# Designing a minibinder around a tyrosine on a hemerythrin-like protein

A tyrosine sits on a helix of our target, a hemerythrin-like domain-containing protein from unclassified Nitrospirota, offering a ring to pack against and a hydroxyl for hydrogen bonding. An 83-residue minibinder is modelled against this site. Both the structures and the outcomes here come from computation, not from an assay.

The target: MSAQIQWNDVLASGSSDIDTQHKELFQRINSLLATFDKGSFDRQEVSKVIQFLAEYVVFHFGNEENYMTKYGYSSTSQHKAQHEQFVKTFGKLKERMMLEGVNPQLAEETRQLVVDWLINHIKYSDRALGMFLKLKM

The starting binder: MKELFEKLKKLLSKKKLSKKDLKKIEKILIELLKKMDKGSAKYLIIYFVARDIDAESKDGYSSFFIDFIRKVLEDIVKFYLSQ

This is the structural model for those sequences.
Amino acid sequence: MSAQIQWNDVLASGSSDIDTQHKELFQRINSLLATFDKGSFDRQEVSKVIQFLAEYVVFHFGNEENYMTKYGYSSTSQHKAQHEQFVKTFGKLKERMMLEGVNPQLAEETRQLVVDWLINHIKYSDRALGMFLKLKM
Amino acid sequence: MKELFEKLKKLLSKKKLSKKDLKKIEKILIELLKKMDKGSAKYLIIYFVARDIDAESKDGYSSFFIDFIRKVLEDIVKFYLSQ
Repeated sequence: MSAQIQWNDVLASGSSDIDTQHKELFQRINSLLATFDKGSFDRQEVSKVIQFLAEYVVFHFGNEENYMTKYGYSSTSQHKAQHEQFVKTFGKLKERMMLEGVNPQLAEETRQLVVDWLINHIKYSDRALGMFLKLKM
Repeated sequence: MKELFEKLKKLLSKKKLSKKDLKKIEKILIELLKKMDKGSAKYLIIYFVARDIDAESKDGYSSFFIDFIRKVLEDIVKFYLSQ
């Protein structure tokens, strides 16, 4: 069961700013998963938790994009496209939850699209950015 | 070391990286580690990438992983060959 995700130092990017934000993202993802695992689909509770996660994701992506611009990251366009795709997909899921409420199918779609994708993005794309910043700084 | 980075650059220029290509990359990285200063940022990055190639080989290489390898190693090659 992948109900919770755990930070470990293998995920470290080498940038303390980015790593701190990744740890906070893991906490907020775990809060969302906990609402799904309880079987609690209280529309207001889920809405608060998913908005809490969404706001931090936007903040985190913006911070990374500022770093990419400041230091001329070679893969800026590709990385920004990944951010844009996630924001678009996540926004559609959030809208469906607000209009329809959460059911087991929507919870599973959210888990796959939010948790699995975002964790892979942190594990690979953000680590690549952090390693680049380590070479520049 | 320049020869190893040129080999790496050539492999990274391929449109698609196969499992065989990643194993060749891993071997090049291991040879680079023998020649590099163990305290440098470049050493640590190459060390982690080589370790990850080995660890990920058991489950197959995801597109996320291949993209990661390409991004990181292209930057290292660029930094080395531009000096």

The tyrosine is Y124, followed along the target's helix by R127, A128, M131, F132 and L135. The target's S74, S75 and Q78 form a polar edge nearby. The binder presents its helices 3 and 4 to this surface. Each variant edits the best binder so far, which we call the reference.

## The helical face from Y124 to L135

The binder's E56, in helix 3, makes a salt bridge to the target's K123 and a hydrogen bond to Y124. Its F68, in helix 4, packs against the target's Y124, R127, A128 and M131. Suppose E56D and F68I were present: would binding be poorer? Yes, far poorer in the prediction, with no reliable placement on the target. Shorter reach and a missing ring are both plausible causes.

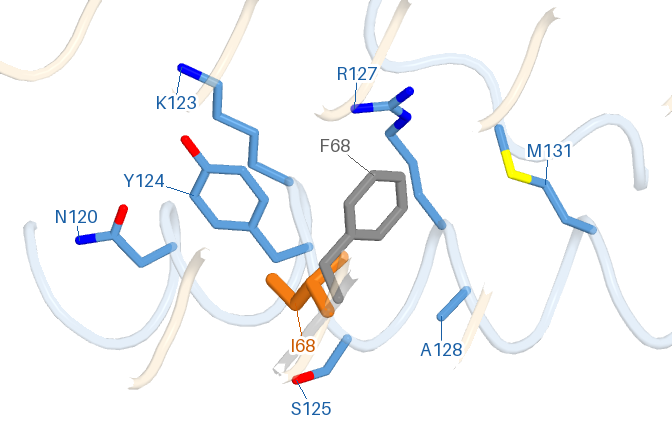
F68I laid onto the earlier pose near Y124, R127, A128 and M131, with the old side chain gray, the new one orange and target residues blue. Throughout, dashed lines are the polar contacts of just the one model drawn; the description keeps to bonds found in a majority of the models.

The binder's K42 grazes the target's L135, I45 rests on M131 and L135, and F65 lies against Y124. Might a variant with K42E, I45F and F65L bind more poorly? Yes, much poorer binding is expected, and the model cannot settle on a pose. Reshaping two hydrophobic contacts may spoil the fit, though the charge reversal could also contribute.

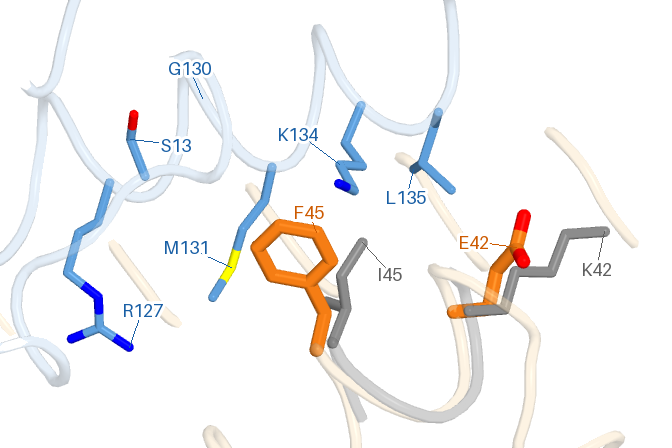
I45F and K42E laid onto the earlier pose near the target's M131, K134 and L135.

The binder's R51 is close to another positive charge, the target's R127, while its F79 packs on the target's F132, L135 and K136. Should we expect R51W with F79I to boost binding? No, expect a steep decline. The docking becomes uncertain. Any relief from repulsion may be outweighed by tryptophan's bulk or the loss of the ring at 79.

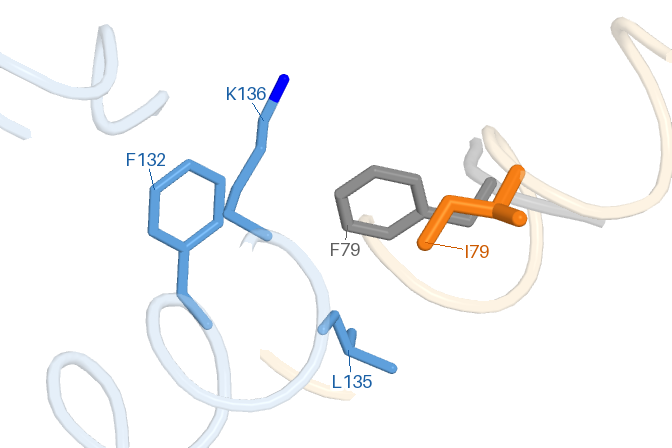
F79I laid onto the earlier pose beside the target's F132, L135 and K136.

## The margins of helices 3 and 4

The binder's A41 only brushes the target's K134, as its I76 does L135. Following A41P and I76V, how does it compare with the reference? It is predicted to bind better and becomes the new reference. Both contacts stay marginal, so they do not explain the gain. Proline might steady the start of helix 3, but neither edit is tested alone.

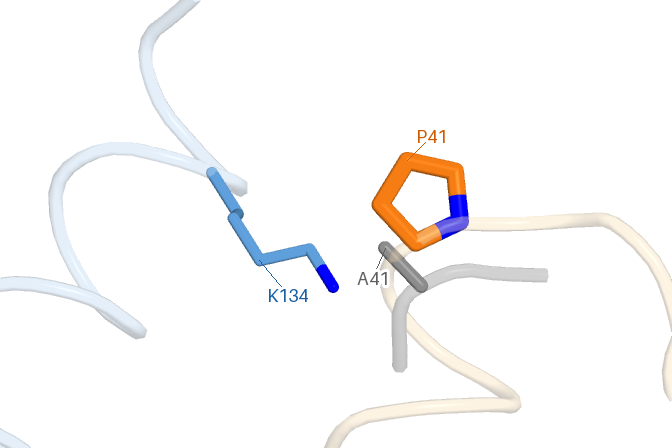
A41P beside the target's K134.

The binder's D54, in helix 3, has no lasting contact with the target. Suppose D54K were present: would binding suffer? No, it is predicted to be about as good as before, and the reference stays. Lysine makes no steady contact either, which probably explains why reversing the charge matters so little.

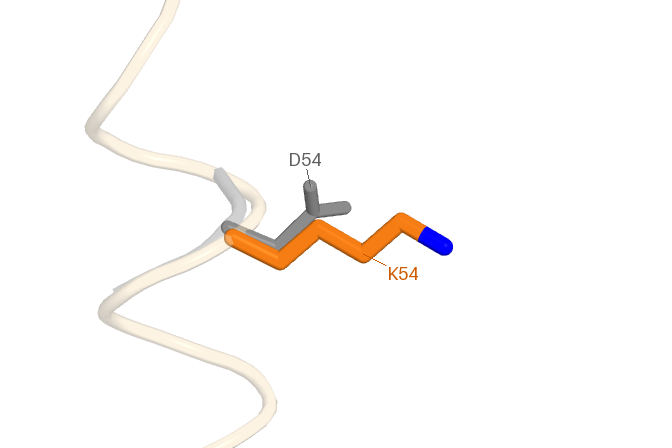
D54K, with no target residue near enough to draw.

## The hydrophobic patch around M131

In the reference, I45 covers the target's M131 and L135, F64 lies on N120 and Y124, and F79 now just reaches L135. Might a variant with I45L, F64K and F79M bind more poorly? Yes, far poorer binding is expected. No dependable pose emerges. Even leucine differs from isoleucine in its branching, but with two rings also gone, the cause is unresolved.

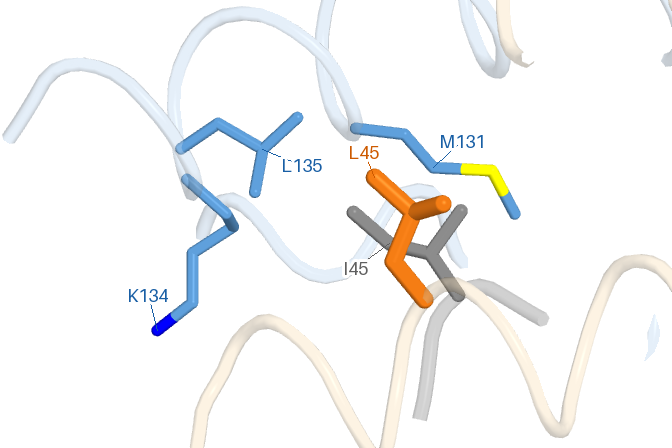
I45L near the target's M131, K134 and L135.

The binder's I45 and F68 both touch the target's M131, with I45 extending to L135 and F68 to Y124, R127 and A128. Should we expect I45W with F68Y to boost binding? No, a large drop is predicted, and the binder has no clear placement. A bulky indole and an added hydroxyl may be more than this surface accommodates.

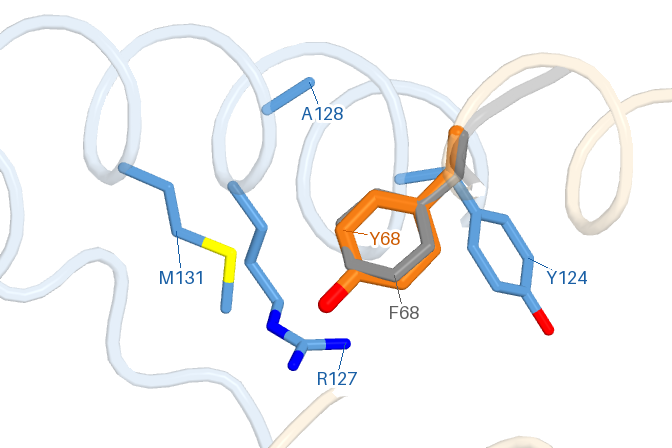
F68Y laid onto the earlier pose among the target's Y124, R127, A128 and M131.

The binder's L44 makes no steady target contact, V49 skims the target's M131, and S62, in a loop, skims Y124. Following L44Q, V49D and S62A, how does it compare? Predicted binding is far worse, without a trustworthy pose. Replacing hydrophobic residues with polar ones may disturb helix 3 itself, or put a charge in nonpolar surroundings.

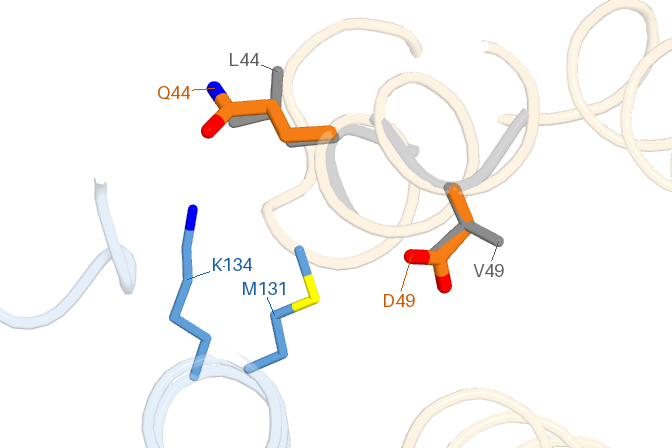
V49D and L44Q laid onto the earlier pose near the target's M131 and K134.

## Polar contacts at R127 and Q78

The binder's D52 forms a salt bridge with the target's R127, while E56 hydrogen-bonds to Y124 and F65 packs against it. Suppose D52N, E56N and F65I were present: would binding be poorer? Yes, much poorer in the model, which finds no convincing arrangement. Asparagine cannot form a salt bridge, and isoleucine lacks a flat face for the tyrosine; either could matter.

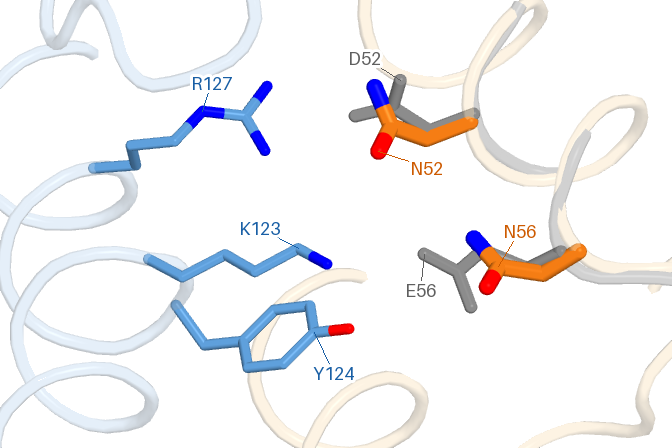
D52N and E56N laid onto the earlier pose near the target's K123, Y124 and R127.

The binder's K71, in helix 4, rests against the target's S75. Might the K71Q variant bind more poorly? No, it is expected to bind better, and it becomes the reference. Q71 keeps the contact with the target's S75 and adds a hydrogen bond to Q78. A neutral amide, able to both donate and accept hydrogen bonds, seems to suit this uncharged polar edge.

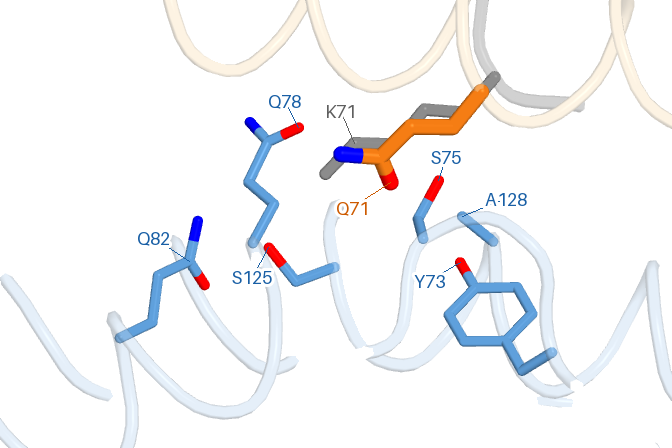
K71Q near the target's S75, Q78 and A128.

The binder's D52 still pairs with the target's R127. Should we expect D52E, one methylene longer, to boost binding? No, expect a sharp decline. The salt bridge survives, and the binder's F48 now packs on the target's R127 and M131. These contacts do not explain the drop, though the longer acid may fit awkwardly among its present neighbours.

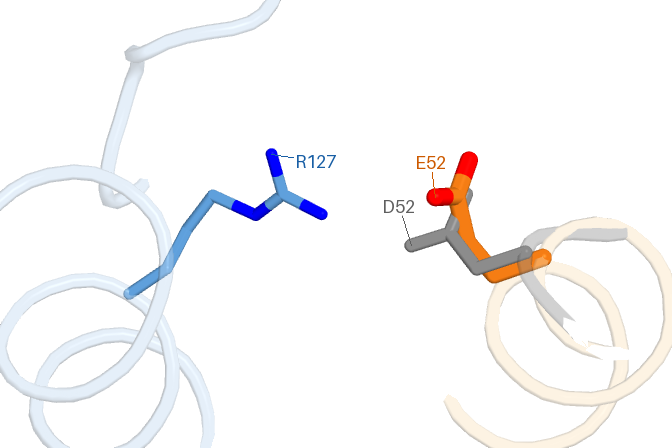
D52E beside the target's R127.

The binder's M1 has no steady target contact, while its D52 bridges to the target's R127. Following M1L and D52E, how does it compare with the reference? It is predicted to bind worse. L1 makes no steady contact, the salt bridge persists, and F48 again leans on R127 and M131. The binder's E56 and D67 lose their hydrogen bonds to the target's Y124 and Q78. Why the drop is milder than with D52E alone is unclear.

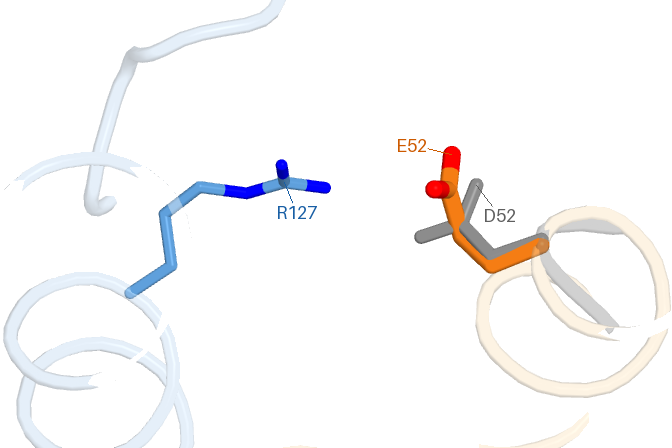
D52E, in the variant also carrying M1L, beside the target's R127.

The binder's D52 pairs with the target's R127, Q71 touches S75 and bonds to Q78, and V76 grazes L135. Suppose D52Q, Q71H and V76L were present: would binding be poorer? Yes, a large loss is predicted, and the pose is uncertain. Neutralizing position 52 is one suspect, as is a rigid ring replacing the flexible amide at 71.

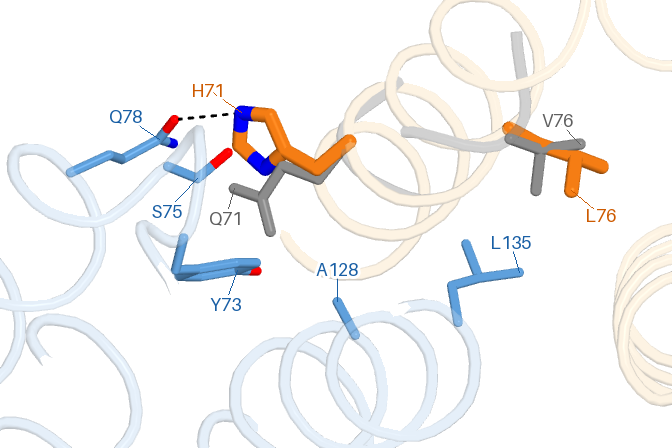
Q71H and V76L near the target's S75, Q78 and L135.

The binder's E56 hydrogen-bonds to the target's Y124, while its V76 and F79 lightly touch L135. Might a variant with E56M, V76A and F79P bind more poorly? Yes, far poorer binding is expected, with no settled docking. Methionine is a poor hydrogen-bond partner, and proline may break the end of helix 4.

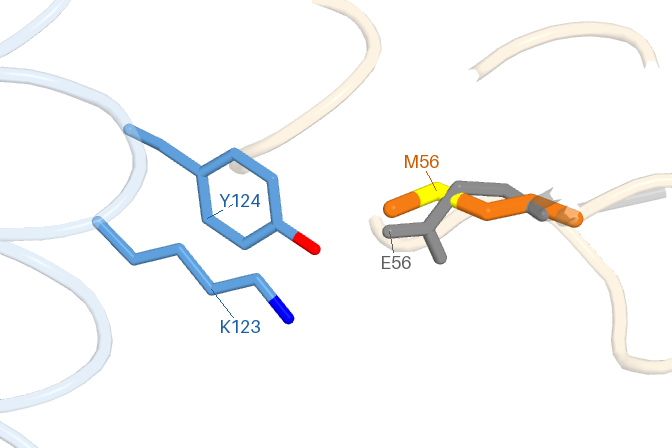
E56M laid onto the earlier pose near the target's K123 and Y124.

## Helix 4 and its neighbours around Y124

The binder's F68 spans the target's Y124, R127, A128 and M131. Should we expect F68E to boost binding, with that arginine so close? No, expect a severe decline. This single edit leaves the model without a reliable pose. The spot apparently calls for a nonpolar surface, and burying a carboxylate there is likely costly.

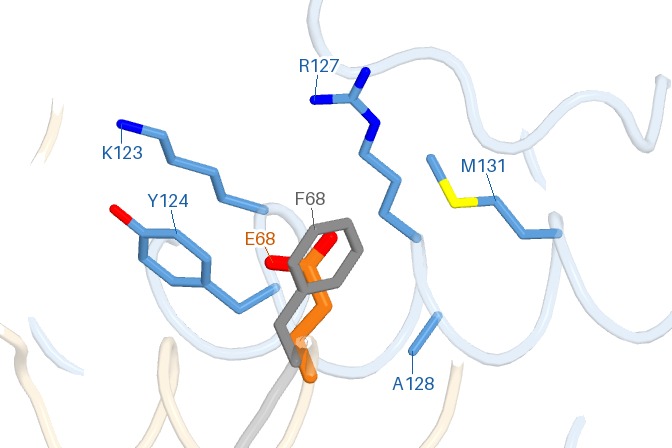
F68E among the target's Y124, R127, A128 and M131.

Following F68W, which puts a larger ring in the same spot, how does the binder compare? Its predicted binding is far worse. W68 touches the same target residues and the binder's F48 gains packing on M131, but its D67 and Q71 lose their hydrogen bonds to the target's Q78. With isoleucine, tyrosine and glutamate also appearing only in poorer variants, phenylalanine's shape and nonpolar character both seem to matter.

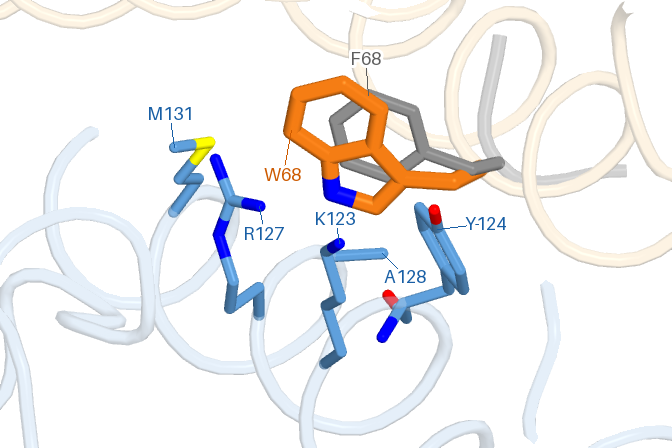
F68W among the target's Y124, R127, A128 and M131.

The binder's F65 packs on the target's Y124, and its D67 hydrogen-bonds to Q78. Suppose F65Y and D67E were present: would binding be poorer? Yes, far poorer by prediction. Y65 still meets the tyrosine, but E67 hardly reaches the glutamine. Either the added hydroxyl or the longer acid could be responsible.

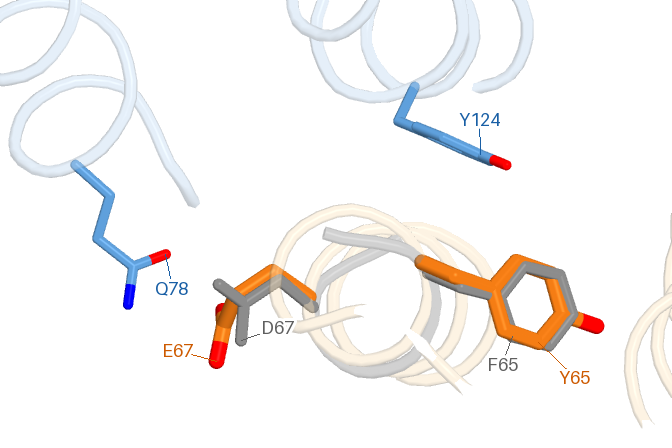
D67E and F65Y near the target's Q78 and Y124.

Alongside those contacts of F65 and D67, the binder's V72 sits on the target's A128 and M131. Might a variant with F65W, D67N and V72G bind more poorly? Yes, much poorer binding is expected, and no firm pose is found. Glycine removes packing and tends to loosen a helix, although the other edits may share the blame.

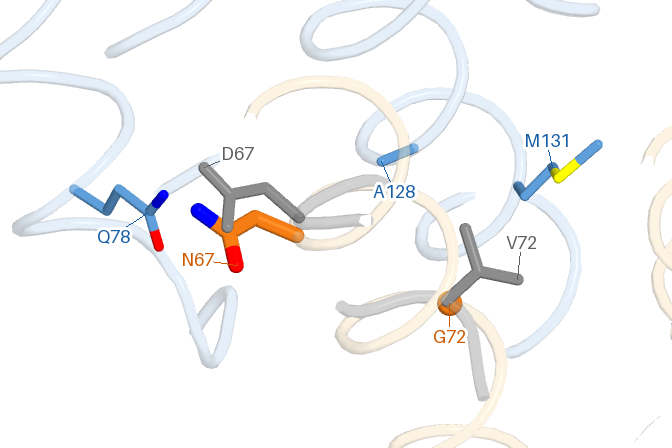
V72G and D67N laid onto the earlier pose near the target's Q78, A128 and M131.

The binder's F48 brushes the target's M131, D52 bridges to R127, and F64 packs on W117, N120 and Y124. Should we expect F48K, D52E and F64N to boost binding? Yes, a large boost is predicted, and this becomes the reference. K48 packs on M131 despite lying near the like-charged R127, E52 keeps the salt bridge, and N64 packs only on Y124. The binder's E74 and D75 gain packing on the target's S74, and D75 adds a hydrogen bond to its backbone. Meanwhile, the binder's E56, D67 and Q71 lose their hydrogen bonds to Y124 and Q78.

Since D52E alone fares badly, the gain probably depends on F48K, F64N or both. The binder may have settled slightly differently, toward the target's S74.

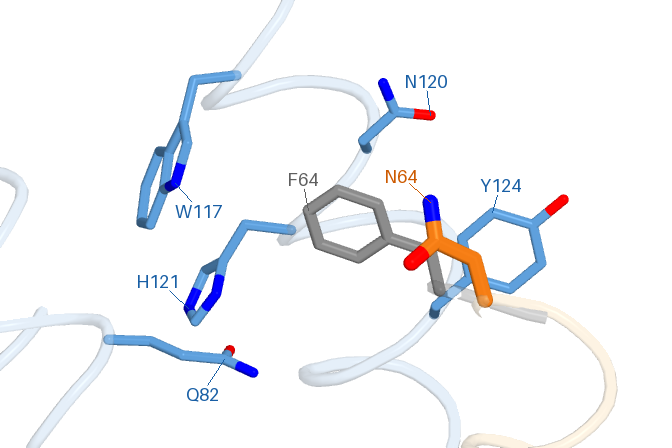
F64N near the target's W117, N120 and Y124.

## What the target wants

That variant is the best overall. It carries A41P, F48K, D52E, F64N, K71Q and I76V, has a confidently modelled interface, and is predicted to bind far better than the starting binder.

Its sequence: MKELFEKLKKLLSKKKLSKKDLKKIEKILIELLKKMDKGSPKYLIIYKVAREIDAESKDGYSSNFIDFIRQVLEDVVKFYLSQ

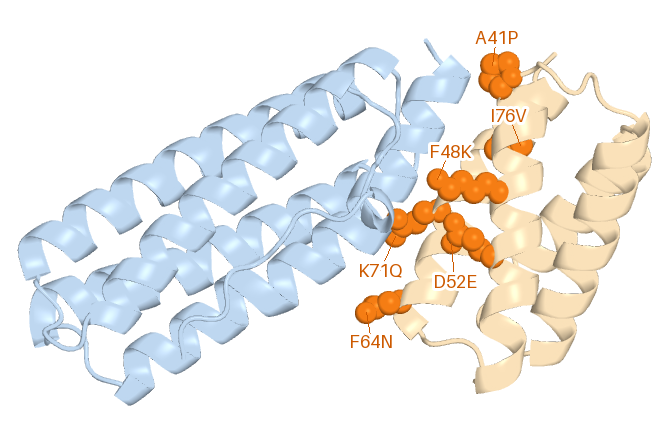
The final complex, with the target pale blue, the binder pale orange and side chains that differ from the start as orange spheres.

The predictions favor a closely fitted hydrophobic centre. The clearest case is phenylalanine at binder position 68, over the target's Y124, R127, A128 and M131. Around it, the binder keeps F65 on Y124, V72 on A128 and M131, I45 on M131 and L135, and F79 on L135. These four are only ever edited in combination, so their individual importance is less certain.

At the edges, the predictions favor polar side chains. Binder position 52 offers an acid to the target's R127: aspartate while F48 and F64 are present, glutamate in the company of K48 and N64. Glutamine is preferred to lysine at binder position 71, and the binder's E74, D75 and K78 gather around the target's S74.

The predictions argue against a charge or a larger ring at 68, and variants that neutralize 52 or put glycine or proline into helix 4 also fare badly, albeit with other edits present. They give no reason to chase individual contacts, since the best design gives up several hydrogen bonds and still comes out ahead.